The target was a response regulatory domain-containing protein from Bacteriovoracales, possibly represented here by a single domain.

Target sequence: MSDKQFHIVVVDDEQAIEMLFKAFFDAEISSQEMKISYVSLASKCLDILDSGESVQLILSDINMPEMNGFEFLDIMKEKYPAIPVFMISAYGSKDYIDKATDKGAKGFFVKPFDFDEIKTKVEEIAQK

The site combined a largely hydrophobic helical surface, including target residues A16, M19, L20, A23, F24 and F115, with loops bearing E14, A90, Y91 and the stretch from K111 to D114. The starting design, an 87-residue minibinder, met this site mainly through its first two helices.

Starting sequence: SRRQKALGMFLLIYLIAKSLAKRADDKEIRIRNIQRAEQYVESLKKLGLSEEAKEVERALERLKKKNDRRIYEELLEAAERYIDLLA

The two are predicted to dock like this:
């Protein structure tokens, strides 16, 4: 078990997403291996990072009010390049995935979610 | 746990119902969401929740025949009930 708590920030304007992620990562949260923060706006994720809080992974929807996921990726690449950002979208065309990758996304999940896939990728990152 | 996995499956179905209700006319999104919901039904059956999954399964079969807003609402209501029971 890592000495450091693995902190994931989930950025999505759908509030049910918080309960969903907490349900699927229940064991890891209960064991204090993991912390999940949920915010409804990319700007609130940036507030968490600007406060100096340690974050190991960001999962962000693309279609968000105020600041969309591609705009968010540009800021993350400039200000917080060490934090991996995975994009979430209802659309999974190769061109769309390539755009996210070109903007610095480290991964991409297509809705509706496959939580076996998400857990596998999170475990890969946590092992570093 | 089995309870938390079931909760997650109904939350996924809930999110699908909301997506379908908002974007009824996008055929590609509708087909993908129906197919994924069918996978969640199978997961619920594997968790021993076959009776609970039947309500969702019947709605999905009807939705494959007809793109009808009332069916999305039925899915949403069913998912909400099971979320409330499991939360």

None of these binders was made or assayed, and all structures and outcomes were computed. Each mutant carried one binder substitution and was compared with the working design, the best sequence up to that point.

## Mutant 1: L15Y

Binder L15, in helix 1, lay against target E14. Evaluation of L15Y suggested much poorer predicted binding. The mutant could not be placed reliably on the target, perhaps because tyrosine needed more room than the leucine site offered.

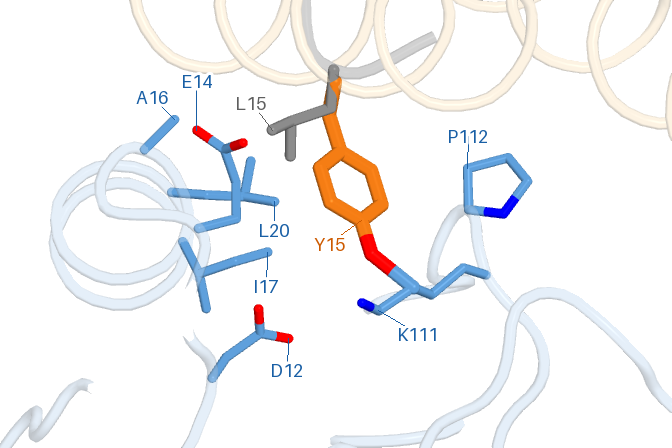
L15Y, with the old side chain in gray, the new one in orange and target residues, including E14, I17, L20 and P112, in blue. Each close-up shows one of several predicted models, with close polar atoms joined by dashes; the text goes by what most predictions agree on, which may be fewer bonds.

## Mutant 2: L11F

L11, also in helix 1, contacted target M19 and L20. With L11F, the binder was predicted to engage the target far less readily. No dependable model of the complex emerged. Since phenylalanine is also hydrophobic, the size or shape of its ring was the likely difficulty.

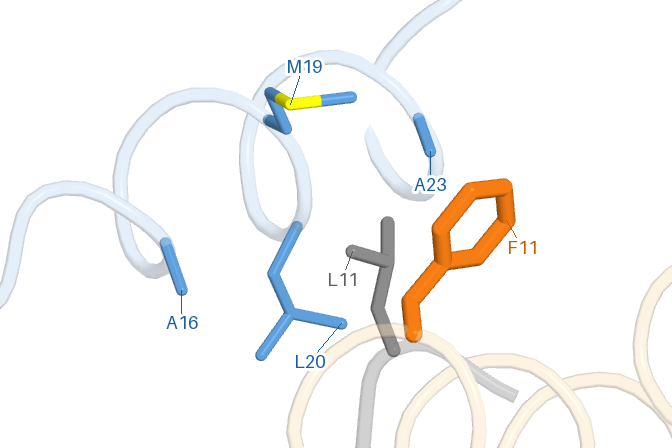
L11F beside target A16, M19, L20 and A23.

## Mutant 3: K18H

K18 in helix 1 rested against target E14 and formed a salt bridge with it. For the K18H mutant, computed binding was far worse, and the binder's position was uncertain. Histidine, shorter than lysine and mostly uncharged at neutral pH, probably could not sustain the ion pair.

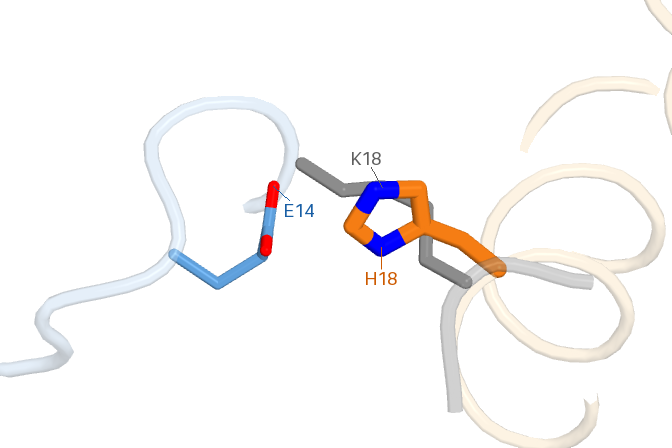
K18H with target E14.

## Mutant 4: R36L

From helix 2, R36 leaned on target P112 and hydrogen-bonded to the backbone of P112 and F113. R36L left the predicted hold on the target much looser, with no well-defined arrangement of the two proteins. A leucine side chain cannot donate hydrogen bonds, so an anchor to this loop was presumably lost.

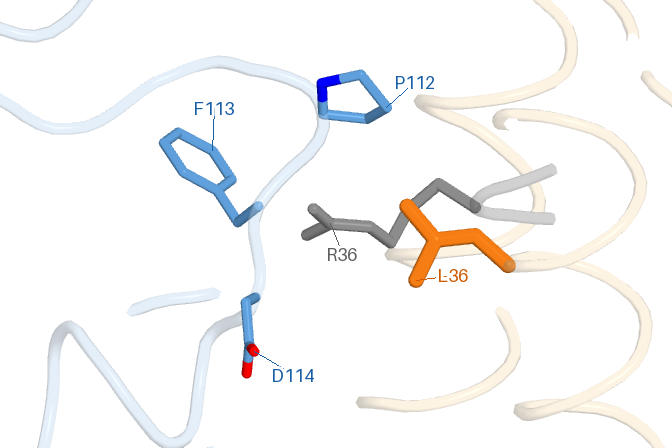
R36L near target P112, F113 and D114.

## Mutant 5: L12K

L12 in helix 1 nestled among target L20, F24, F113 and F115. With L12K, recognition of the target was expected to deteriorate sharply. The modelling gave no trustworthy complex, plausibly reflecting the cost of burying a charge among nonpolar side chains.

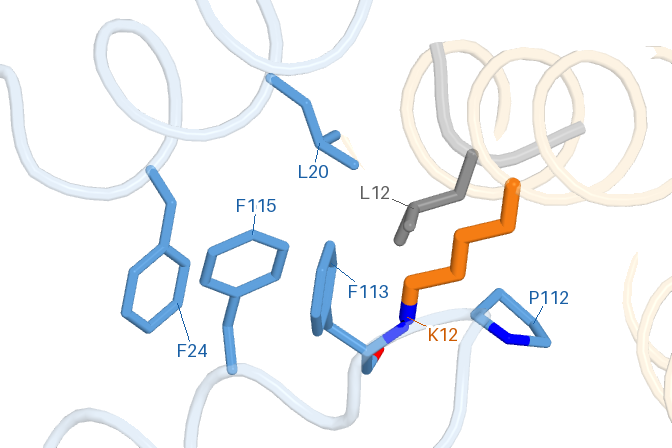
L12K among target L20, F24, P112, F113 and F115.

## Mutant 6: I29S

I29 in helix 2 sat against target Y91. The binder with I29S underperformed the working design in predicted binding. Serine made no persistent target contact. Binder R32 also lost its hydrogen bond to the target A90 backbone and its contact with P112, while binder R36 lost its bond to the target F113 backbone. The isoleucine may therefore have helped seat the whole helix.

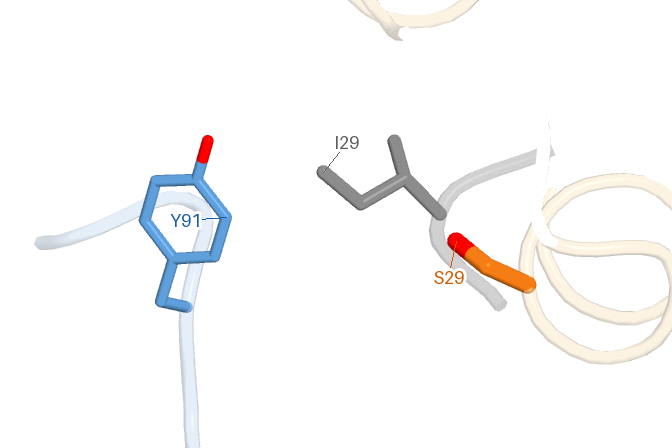
I29S with target Y91.

## Mutant 7: R36I

R36I replaced the helix 2 arginine that bonded to the backbone of target P112 and F113. The calculation pointed to much poorer binding and left the mode of association unresolved. Isoleucine fared like leucine, suggesting that nonpolar bulk could not replace arginine's reach and hydrogen bonding.

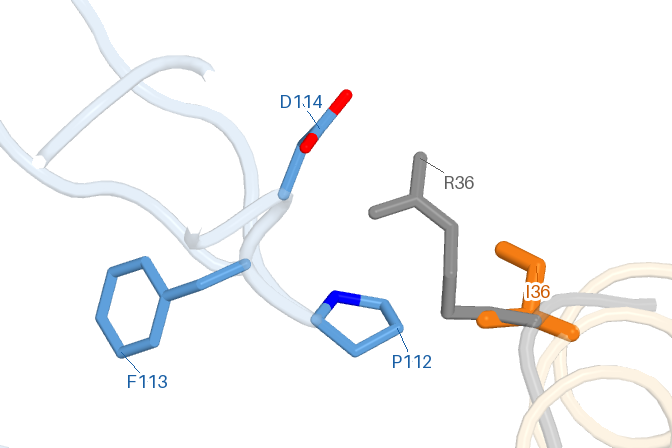
R36I alongside target P112, F113 and D114.

## Mutant 8: M9L

M9 in helix 1 contacted target F24. Carrying M9L, the binder was predicted to bind far more readily, and this mutant became the working design. L9 only grazed target F24 in this model, so the contacts did not explain the gain. Leucine is less flexible than methionine and suits helices well, so it may have steadied helix 1.

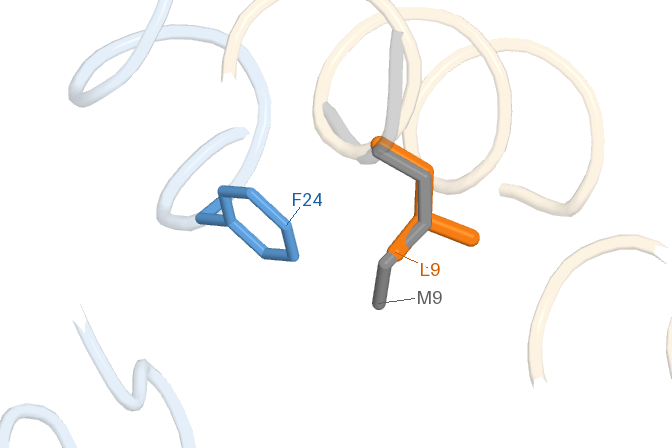
M9L next to target F24.

## Mutant 9: K18E

K18E reversed the charge of the helix 1 lysine paired with target E14. The modelled interface bound far worse, and no reliable placement was found. The likely cause was that an attraction had given way to repulsion between two carboxylates.

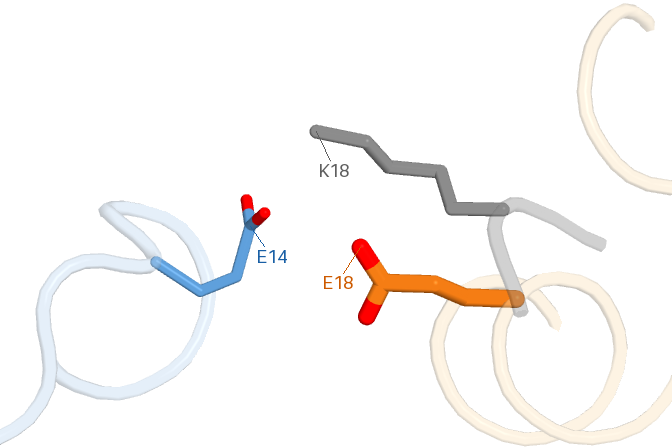
K18E with target E14.

## Mutant 10: I83Y

I83, in helix 4, made only glancing contact with target M19. I83Y left the predicted grip looser than that of the working design. Tyrosine likewise just brushed M19, while binder L7 lost its contact with that target residue. The larger ring may have disturbed nearby packing without adding any of its own.

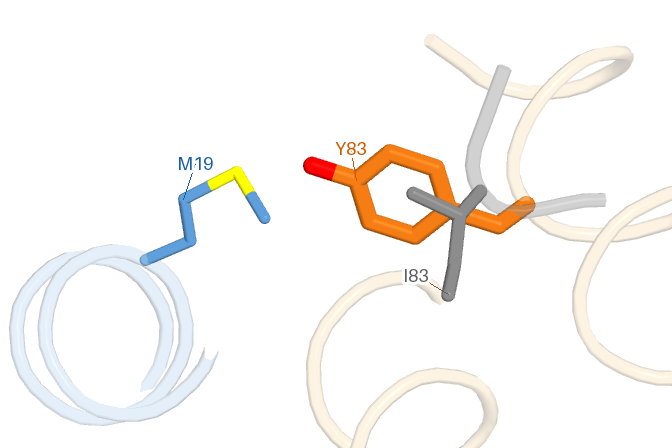
I83Y near target M19.

## Mutant 11: L7Q

L7 in helix 1 lay across target M19 and A23. Recognition was predicted to deteriorate greatly with L7Q, and the binder had no clear position on the target. Glutamine's amide probably found too little on this nonpolar patch to compensate for leaving water.

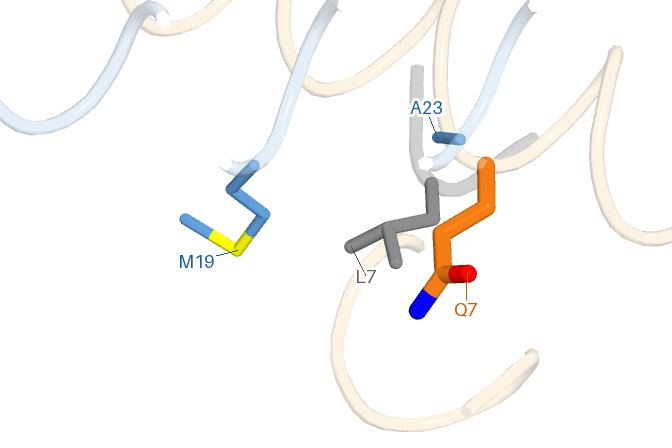
L7Q beside target M19 and A23.

## Mutant 12: R23Y

Binder R23, in the loop after helix 1, scarcely reached target A90 and Y91. The R23Y mutant was predicted to outbind the working design and replaced it, with M9L retained. The new tyrosine settled against both target residues. Its broad ring probably matched the alanine and the neighbouring aromatic side chain better than a flexible, charged arginine had.

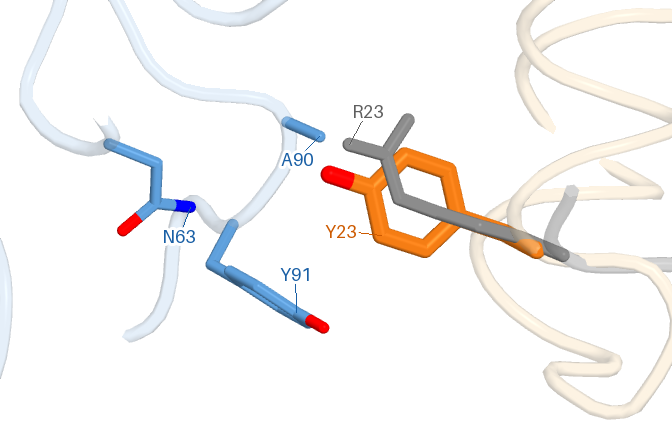
R23Y with target N63, A90 and Y91.

## Mutant 13: L11I

L11I exchanged the helix 1 leucine on target M19 and L20 for its isomer. Predicted binding was essentially unchanged, and the working design kept leucine. Isoleucine preserved both contacts, suggesting that different branching was tolerated when size and aliphatic character were conserved.

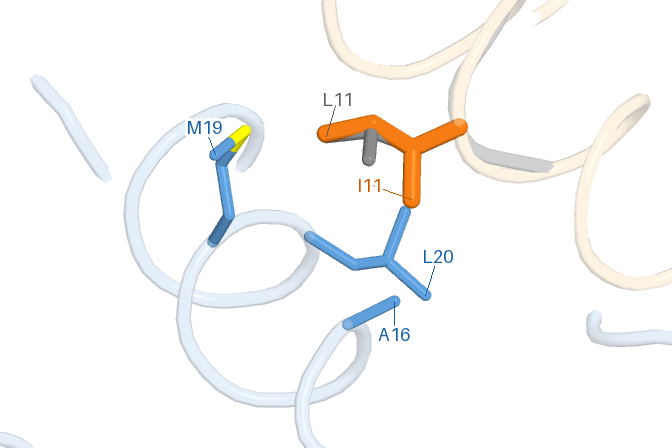
L11I near target A16, M19 and L20.

## Mutant 14: K18H

K18H again removed the helix 1 lysine that bridged to target E14, now in the presence of M9L+R23Y. The mutant was expected to bind much less readily. This time the complex could be modelled, and histidine made no lasting target contact. Gains elsewhere apparently had not made the salt bridge dispensable.

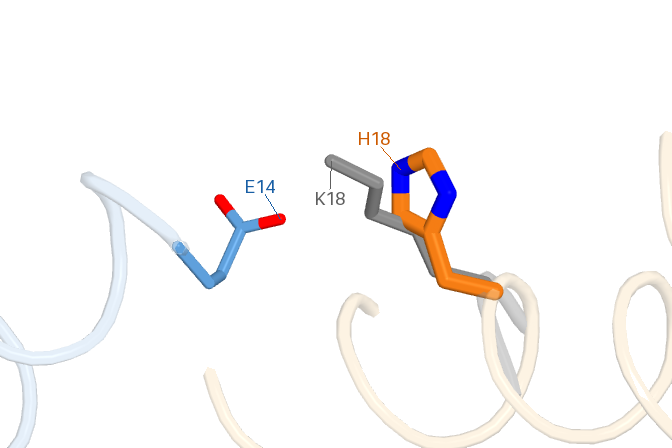
K18H beside target E14.

## Mutant 15: I29F

I29F put an aromatic ring where the helix 2 isoleucine met target Y91. For this mutant, the computed interface bound far worse. Phenylalanine merely skimmed target A90. In helix 1, L9 lost contact with target F24, and L12 with target F113 and F115. Taken with I29S, this suggested that isoleucine's size and shape helped orient the binder.

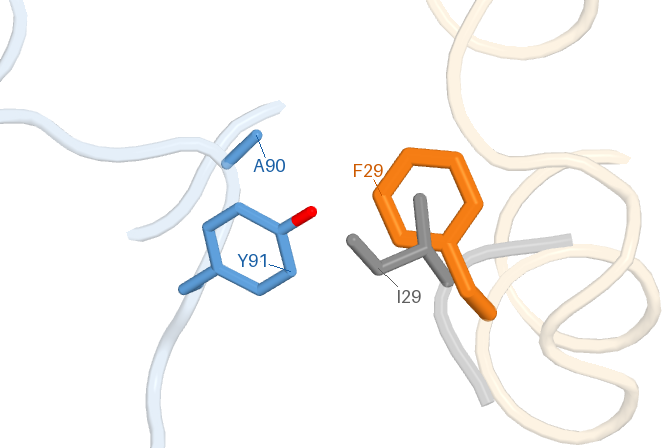
I29F with target A90 and Y91.

## Mutant 16: G8L

G8 in helix 1 lay just within reach of target L20, A23 and F24. G8L left the modelled hold much looser. The new leucine did contact target L20 and F24, binder L15 gained contacts with target I17 and L20, and binder R36 gained a hydrogen bond to the target F113 backbone. However, binder L7 parted from target M19, and binder L9 and L12 from target F24. The added side chain probably acted as a wedge where glycine had allowed close approach.

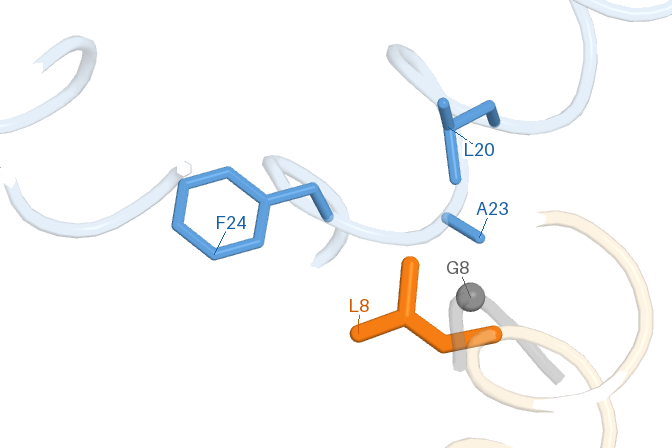
G8L among target L20, A23 and F24.

## Mutant 17: L11Q

L11Q introduced an amide at the helix 1 position facing target M19 and L20. Predicted recognition deteriorated severely, and no credible complex was obtained. Together with L11F and L11I, this implied a need for a side chain both nonpolar and close to leucine in size.

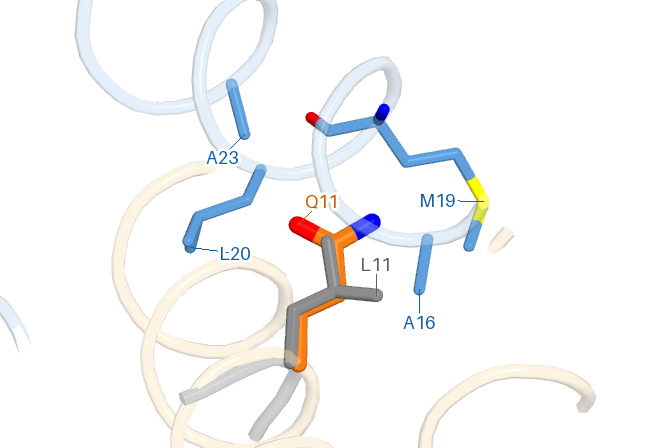
L11Q alongside target A16, M19, L20 and A23.

## The final design

The best design overall was M9L+R23Y. It was predicted to bind far better than the starting sequence, and its interface was modelled with confidence.

Final sequence: SRRQKALGLFLLIYLIAKSLAKYADDKEIRIRNIQRAEQYVESLKKLGLSEEAKEVERALERLKKKNDRRIYEELLEAAERYIDLLA

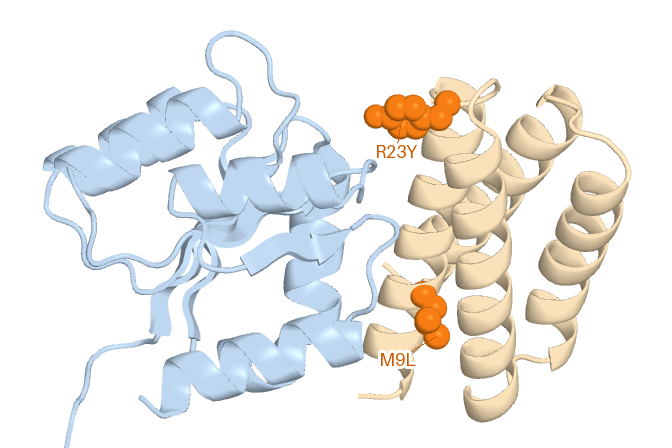
The final complex, with the target in pale blue, the binder in pale orange and the M9L+R23Y side chains as orange spheres.

The predictions favored a closely fitting aliphatic face on binder helix 1. L7 covered target M19 and A23, leucine or isoleucine at position 11 covered target M19 and L20, and L12 occupied the target's phenylalanine-rich patch. Leucine was preferred to methionine at position 9, where it rested on target F24 in the final model, and glycine to leucine at position 8. Near target E14, the preferred binder residues were L15 and a long, positively charged K18.

Against the target's loops, the predictions favored an aromatic residue at binder position 23 and isoleucine at 29, both meeting target Y91. Position 36 suited arginine, which in the final model hydrogen-bonded to the target P112 backbone and formed a salt bridge with target D114. Binder Q4, Y14, I16, R32, N33 and Y40 also made contacts, but were never varied.

The changes to avoid, by these predictions, were polar or charged side chains at binder positions 7, 11 and 12, added bulk at 8, 11, 15, 29 and 83, a small polar residue at 29, and loss of the basic side chains at 18 and 36.